# A helical minibinder against a diphthamide synthase domain-containing protein

Target sequence, possibly one domain of the full protein: MRVAVLASAGKDSTYAAWWATMRGWQVECLVTVRVLGDDSMMYQLCGTALAGLQAASMGVPWLPVLSRGEEELEVLDLEEALLGESDVRTAFVESWPDHWDEPSELNIMVDGVEVDALVVGALRSDYQRTRIDRMCERLGIISYSPLWHHPPNEHMRALIEHGFDARIASVSSEGLGEEWLGRHLDHESLDALEALAREHRFNLDGEGGEFETVVLCAPHMRATIECDAESLWHGSRGVWNVESACLGPLR

Starting binder, 93 residues: SEEELFERLDKFFEAVKKSDLSDKELKELLKEKFRIRVEYIKLAVDNPELRKKFRQRFGKGLFKYKQKLHLVEILARQRFGEEYFKKAEEEVQ

Structure prediction before any mutation:
Amino acid sequence: MRVAVLASAGKDSTYAAWWATMRGWQVECLVTVRVLGDDSMMYQLCGTALAGLQAASMGVPWLPVLSRGEEELEVLDLEEALLGESDVRTAFVESWPDHWDEPSELNIMVDGVEVDALVVGALRSDYQRTRIDRMCERLGIISYSPLWHHPPNEHMRALIEHGFDARIASVSSEGLGEEWLGRHLDHESLDALEALAREHRFNLDGEGGEFETVVLCAPHMRATIECDAESLWHGSRGVWNVESACLGPLR
Amino acid sequence: SEEELFERLDKFFEAVKKSDLSDKELKELLKEKFRIRVEYIKLAVDNPELRKKFRQRFGKGLFKYKQKLHLVEILARQRFGEEYFKKAEEEVQ
């Protein structure tokens, strides 16, 4: 089975890419959608480009997609890119931080993709799922959501057990302070997070937006992403701002 | 031309350093910021060597460069509103 993976560099989309490789499926590309006009912070641009580095680390092409629309137009822009009808070279220049090196392993998918399925990291929103499913029907491909209804504790433990280097990239919930920014998810930190989730009644997997992650390494990645980042704290929320990133040595 | 683009960027950065920007000056800087970006994209999409030269020329200062661009955007949104900002961007692209 040939697949494209909708990628955001976060734990769920990175897990979905790994899940597809473990099934013996051929990942033809990672696809990343960036919505213009809402991207006033440099860290959002760098977060998008981290998905491109994941593609390079996997040895698969990256398909960046620019969208100027809300949710309906976003799915149409994704559809056009998959069909090879978008300006991928412009999307790449707009999605790649000007000061980051372009690794030789980075290949841009310029001609669209021929795939049997689209793999999407689990989202519990019926609205988003329905729109992606309708797009896939129009394209004649299957939609897979491997984390749909997956128990949060089992998912978080599986990330650790399978060797994902996931870092907390943002926090915006009571109980999650500045000390969580950039913190590696391991058994100790997950135990602490679980206790805080119970006390403050937030989602252990961050699905409610309580925190976000980036993945610097996983079993399907041939190189670790090396980055320079700093914590930025404002009021009751913060971000682990990745200023630069590159690929480490191939393994 | 690459050299003309880099000179235009240097002039833009000197103009942004002025601490007492009038509304007229800020509107012109916002439009110039968008114009410079459009011109860079036109030159850069098929030119990885230009992208490398841009990184080399502005590497250590590139974070400060982006902070100044962000400041111009914040000030423009505060003074002129989101609708003006979006219209100015559309007119250039």

The site on the target has three parts. A helix spanning Arg89 to Glu94 leads into an acidic loop, Trp96 to Glu102. Another loop presents Ser40, Met41, Met42 and Tyr43, and a strand surface carries Glu230, Leu232, His234, Asn241 and Glu243. The starting binder meets the site with its second and third helices.

All structures and outcomes here are computed, and none comes from measurement. Each variant is built on, and compared with, the best design so far, called the template.

## The acidic loop and its neighbors

A quick pass on G59K/H70Y predicts that it helps binding. Neither original residue, both on binder helix 3, holds a steady contact. Lys59 now lies against target His99 and forms a salt bridge with Asp101, a natural match for an acidic loop, while Tyr70 rests its ring on target Met42. The pose also shifts, so the gain could come from either substitution or both. This variant becomes the template.

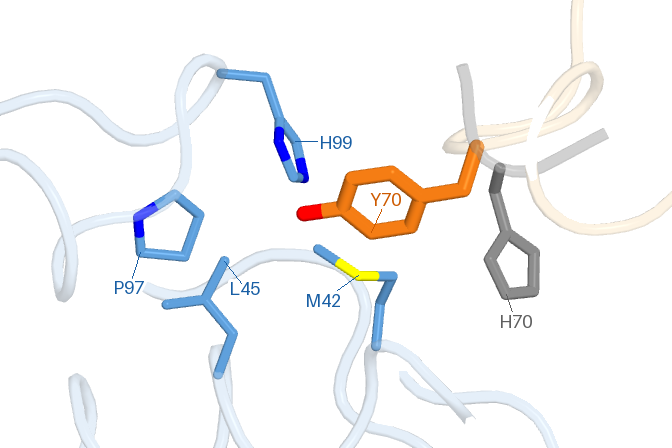
H70Y, with the old binder laid onto the new pose, showing the old side chain in gray, the new one in orange and target Met42, Leu45, Pro97 and His99 in blue. Each close-up shows one of several predicted models, with close polar atoms joined by dashes; the discussion ignores those that don't recur across predictions.

Our calculations indicate that R37E/D46S strongly disfavors complex formation. In the template, Arg37 on helix 2 hydrogen-bonds to the backbone of target Val93 and Glu94 and pairs with Asp98. Binder Asp46, in the following loop, pairs with target Arg89. The variant has no reliable pose to inspect, but a glutamate facing an acidic loop is a plausible liability, and serine cannot form a salt bridge. Both substitutions are dropped.

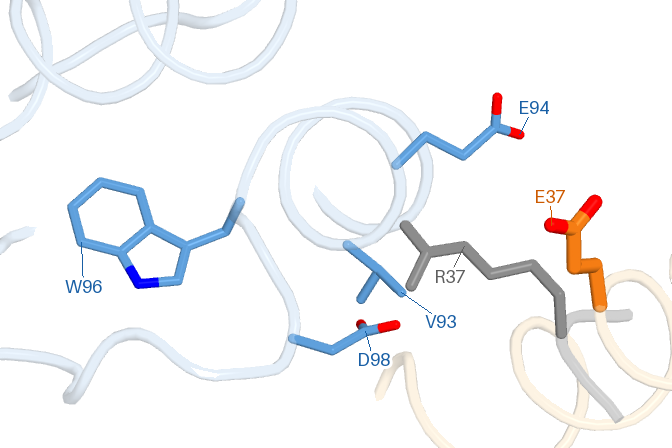
R37E beside target Val93, Glu94, Trp96 and Asp98.

D46W/Q56Y is predicted to weaken binding greatly. Bulky aromatics replace the binder's Asp46, the partner of target Arg89, and its helix 3 Gln56, which hydrogen-bonds to target Asp101. Crowding or lost polar pairing may be responsible, but the binder cannot be placed with confidence and the cause stays open. The template stands.

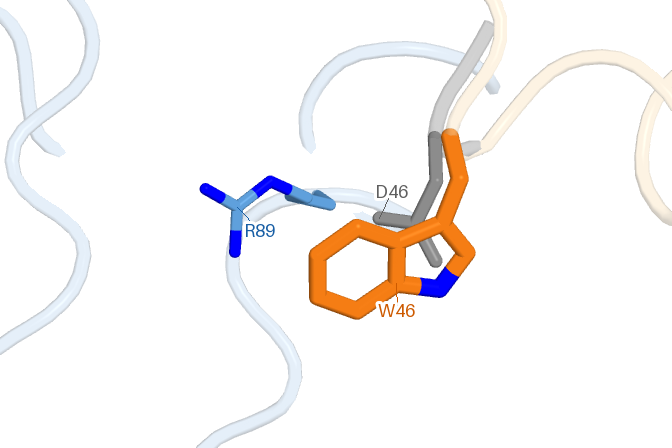
D46W beside target Arg89.

By the model's reckoning, the K33Y/L62F variant is a far stronger binder than the template. On helix 2, Lys33 has no steady partner, whereas Tyr33 leans on target Met41 and hydrogen-bonds to Asp98. On helix 3, Leu62 meets only target His99, whereas Phe62 also reaches Met42. Each ring thus spans both target loops, which likely explains the gain. The pose shifts and binder Asp46 loses its salt bridge to target Arg89, so that pair looks dispensable. Both substitutions join the template.

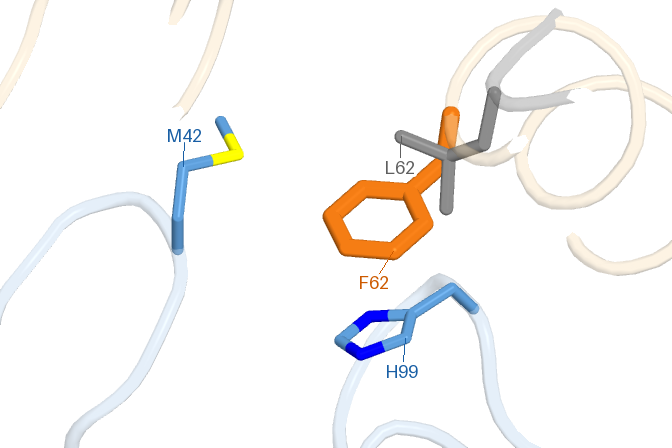
L62F with target Met42 and His99, the old binder laid onto the new pose.

We try R55H/E73Q; binding drops steeply, per the model. Both positions are on helix 3. Arg55 hydrogen-bonds to the backbone of target Trp96 and Pro97 and forms a salt bridge with Glu102. The shorter, mostly neutral histidine still hydrogen-bonds to this loop but lacks the charge pairing. Binder Glu73 hydrogen-bonds to target Ser40 and the backbone of Met41 and Met42, while Gln73 merely rests against Met42. Either loss could matter, and neither substitution is kept.

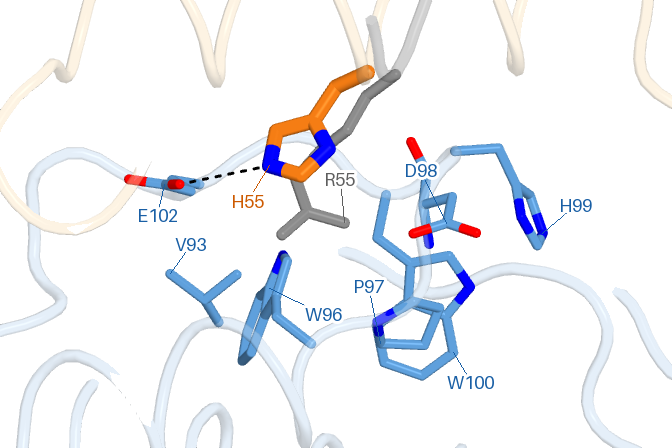
R55H with target Val93 and loop residues including Trp96, Pro97, Asp98 and Glu102.

## The methionine loop and the strands

On a quick computed pass, Y70M/E73V seems to hurt binding. The template's Tyr70 sits against target Met42 and Leu232 and hydrogen-bonds to Asn241 and Glu243. Methionine, with no hydroxyl, retains only Leu232. Binder Val73 touches target Met41 and Tyr43 but gives up the glutamate's hydrogen bonds. Nonpolar contact apparently does not repay the polar losses, and the template is unchanged.

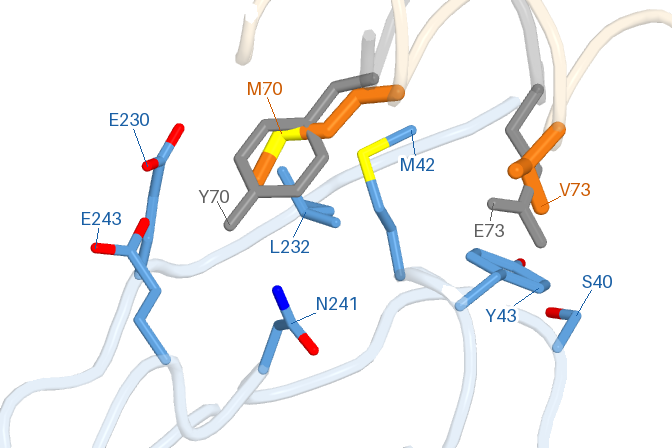
Y70M/E73V among target residues including Ser40, Met42, Tyr43, Leu232, Asn241 and Glu243.

Our calculations indicate that R51F/K59M/Y70H heavily disfavors the complex. No trustworthy pose emerges, so any explanation rests on the template. There, Arg51 and Lys59 on helix 3 pair with target Glu102 and Asp101, respectively. Both charges disappear, and histidine may be too short for the hydrogen bonds that binder Tyr70 makes to the strands. The variant is discarded.

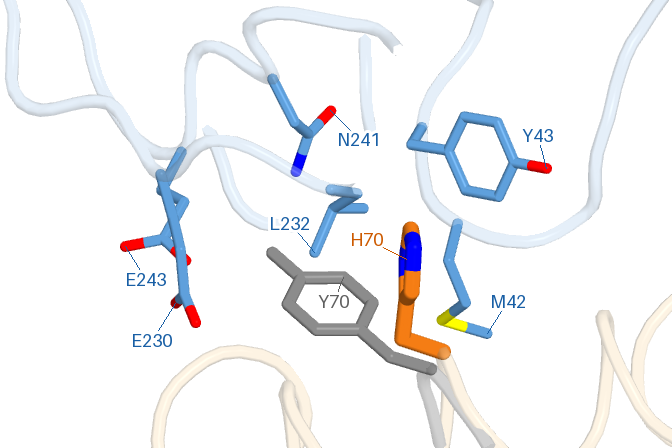
Y70H laid onto the template's pose, near target Met42, Leu232, Asn241 and Glu243.

K66Y/L69Y is expected to weaken binding severely. On the template's helix 3, Lys66 forms salt bridges with target Glu230 and Glu243, and Leu69 lies against Met42. Tyrosine removes the charge at the first position and may crowd the second, although the variant's pose is too uncertain to confirm this. We keep the template.

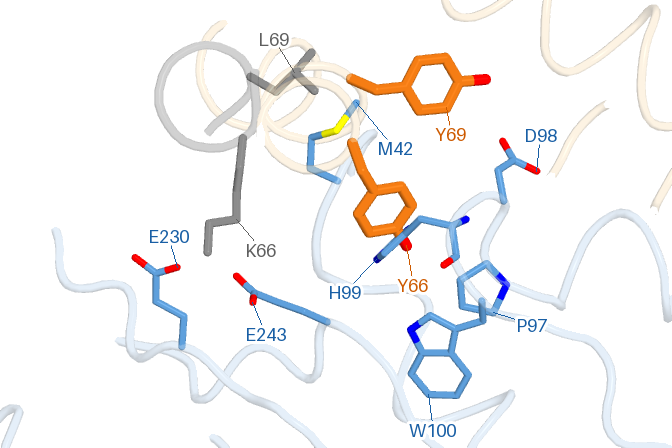
K66Y/L69Y laid onto the template's pose, near target Met42, Asp98, His99, Glu230 and Glu243.

The model rates E73K/K86R/E91K a weaker binder than the template. Lys73 touches target Met42 but loses the hydrogen bonds to that loop, as expected when a donor replaces an acceptor. On binder helix 4, Arg86 contacts target Gly37 just as lysine does, and position 91 has no steady contact either way. Position 73 is therefore the likeliest cause, though it is not isolated. Nothing carries forward.

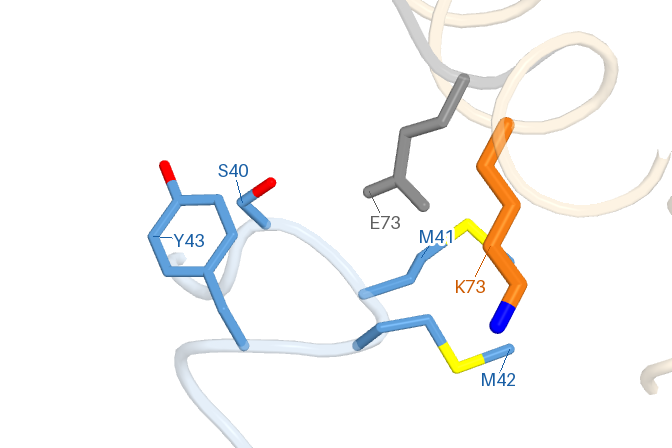
E73K beside target Ser40, Met41, Met42 and Tyr43.

## Across the two loops and out to the strands

We try Y33A/K59R; predicted binding falls sharply. Ala33 loses both of the tyrosine's links, to target Met41 and Asp98, while Arg59 preserves the salt bridge to target Asp101. The pose shifts, and binder Arg37 loses its own salt bridge to target Asp98. The missing tyrosine looks like the main cost. The template stays.

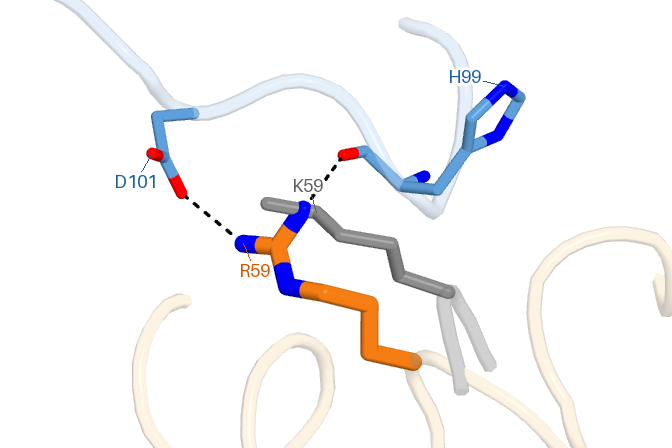
K59R beside target His99 and Asp101.

A quick pass on Y33A/Y70N/E73I predicts that it hurts binding badly. Ala33 and Asn70 have no steady partners, and Ile73 only grazes target Met41. Side chains that combine packing with hydrogen bonding are lost at all three positions, probably loosening the hold on both loops and the strands, and the pose moves. The variant is set aside.

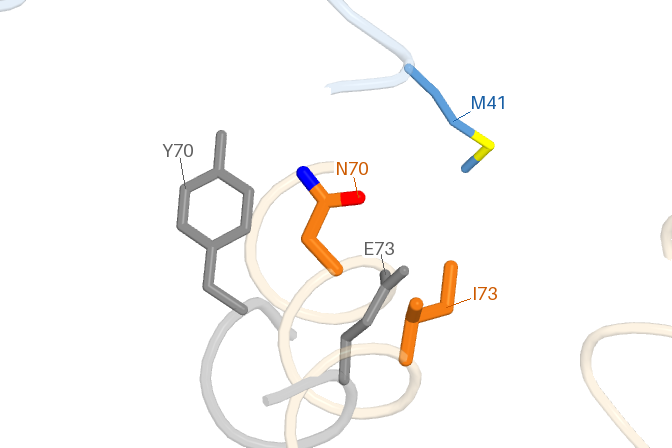
Y70N/E73I with target Met41, the old binder laid onto the new pose.

Our calculations indicate that K59R/E73M disfavors complex formation. Arg59 reproduces the lysine's contacts with target His99 and Asp101. Met73 lies against target Met42 without the glutamate's hydrogen bonds, and binder Leu69 loses touch with that same methionine. This again suggests that position 73 needs more than packing. Neither substitution is retained.

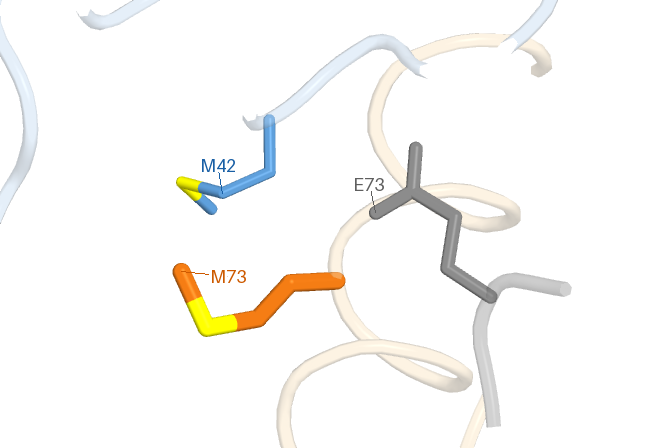
E73M with target Met42, the old binder laid onto the new pose.

F62L/L69E greatly weakens modelled binding. Leu62 keeps target His99 but no longer reaches Met42. Glu69 also gives up Met42 and puts a negative charge near target Asp98. Lost nonpolar cover and charge repulsion may both contribute, and the template holds.

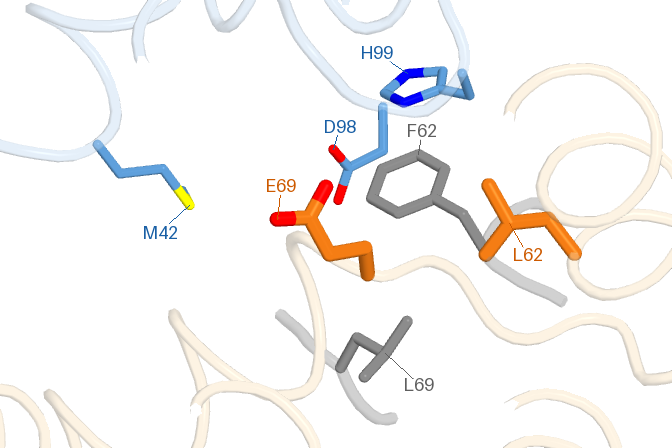
F62L/L69E with target Met42, Asp98 and His99.

By the model's reckoning, F54Y/V72I/I74M is a stronger binder than the template. All three positions lie on helix 3. Tyr54 and Met74 keep their predecessors' contacts with target Asp98 and His234, respectively, and Ile72 just brushes target Met41, where valine has no steady contact. Binder Arg55 also regains contact with target Asp98. These small differences do not clearly explain the gain. All three substitutions are kept.

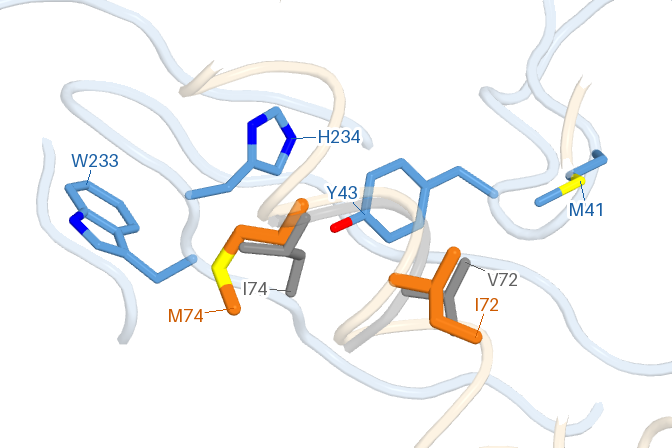
I74M/V72I with target Met41, Tyr43, Trp233 and His234.

## The whole interface

The best design carries K33Y/F54Y/G59K/L62F/H70Y/V72I/I74M. It is predicted to bind far better than the start, and its interface is modelled with confidence.

Final binder: SEEELFERLDKFFEAVKKSDLSDKELKELLKEYFRIRVEYIKLAVDNPELRKKYRQRFKKGFFKYKQKLYLIEMLARQRFGEEYFKKAEEEVQ

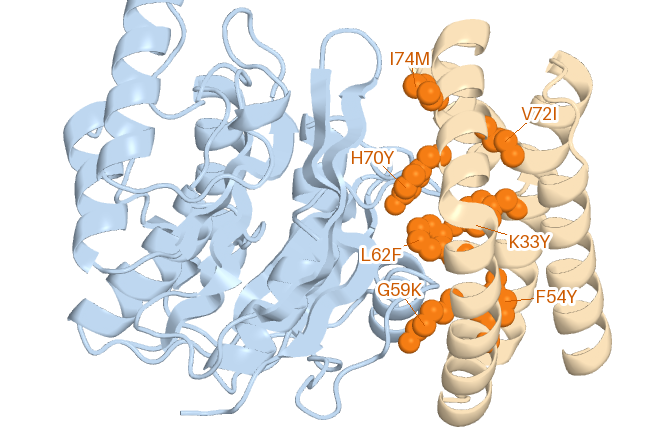
The final complex, with the target in pale blue, the binder in pale orange and side chains that differ from the start as orange spheres.

The predictions favor positive side chains opposite the target's acids: binder Arg37 at Asp98, Arg51 and Arg55 at Glu102, Lys59 at Asp101, and Lys66 at Glu230 and Glu243. They also favor aromatics that link neighboring parts of the site, with binder Tyr33 and Phe62 spanning the two loops and Tyr70 joining the methionine loop to the strands. At that loop, the preferred binder residues are a nonpolar Leu69 and a hydrogen-bond-accepting Glu73. Every variant that replaces this glutamate fares worse.

Because the substitutions come in groups, these individual roles remain inferences. Taken together, the predictions argue against removing or reversing the binder's positive interface charges, shrinking its bridging aromatics, trading hydrogen bonds for nonpolar contact alone, or placing an acid near target Asp98.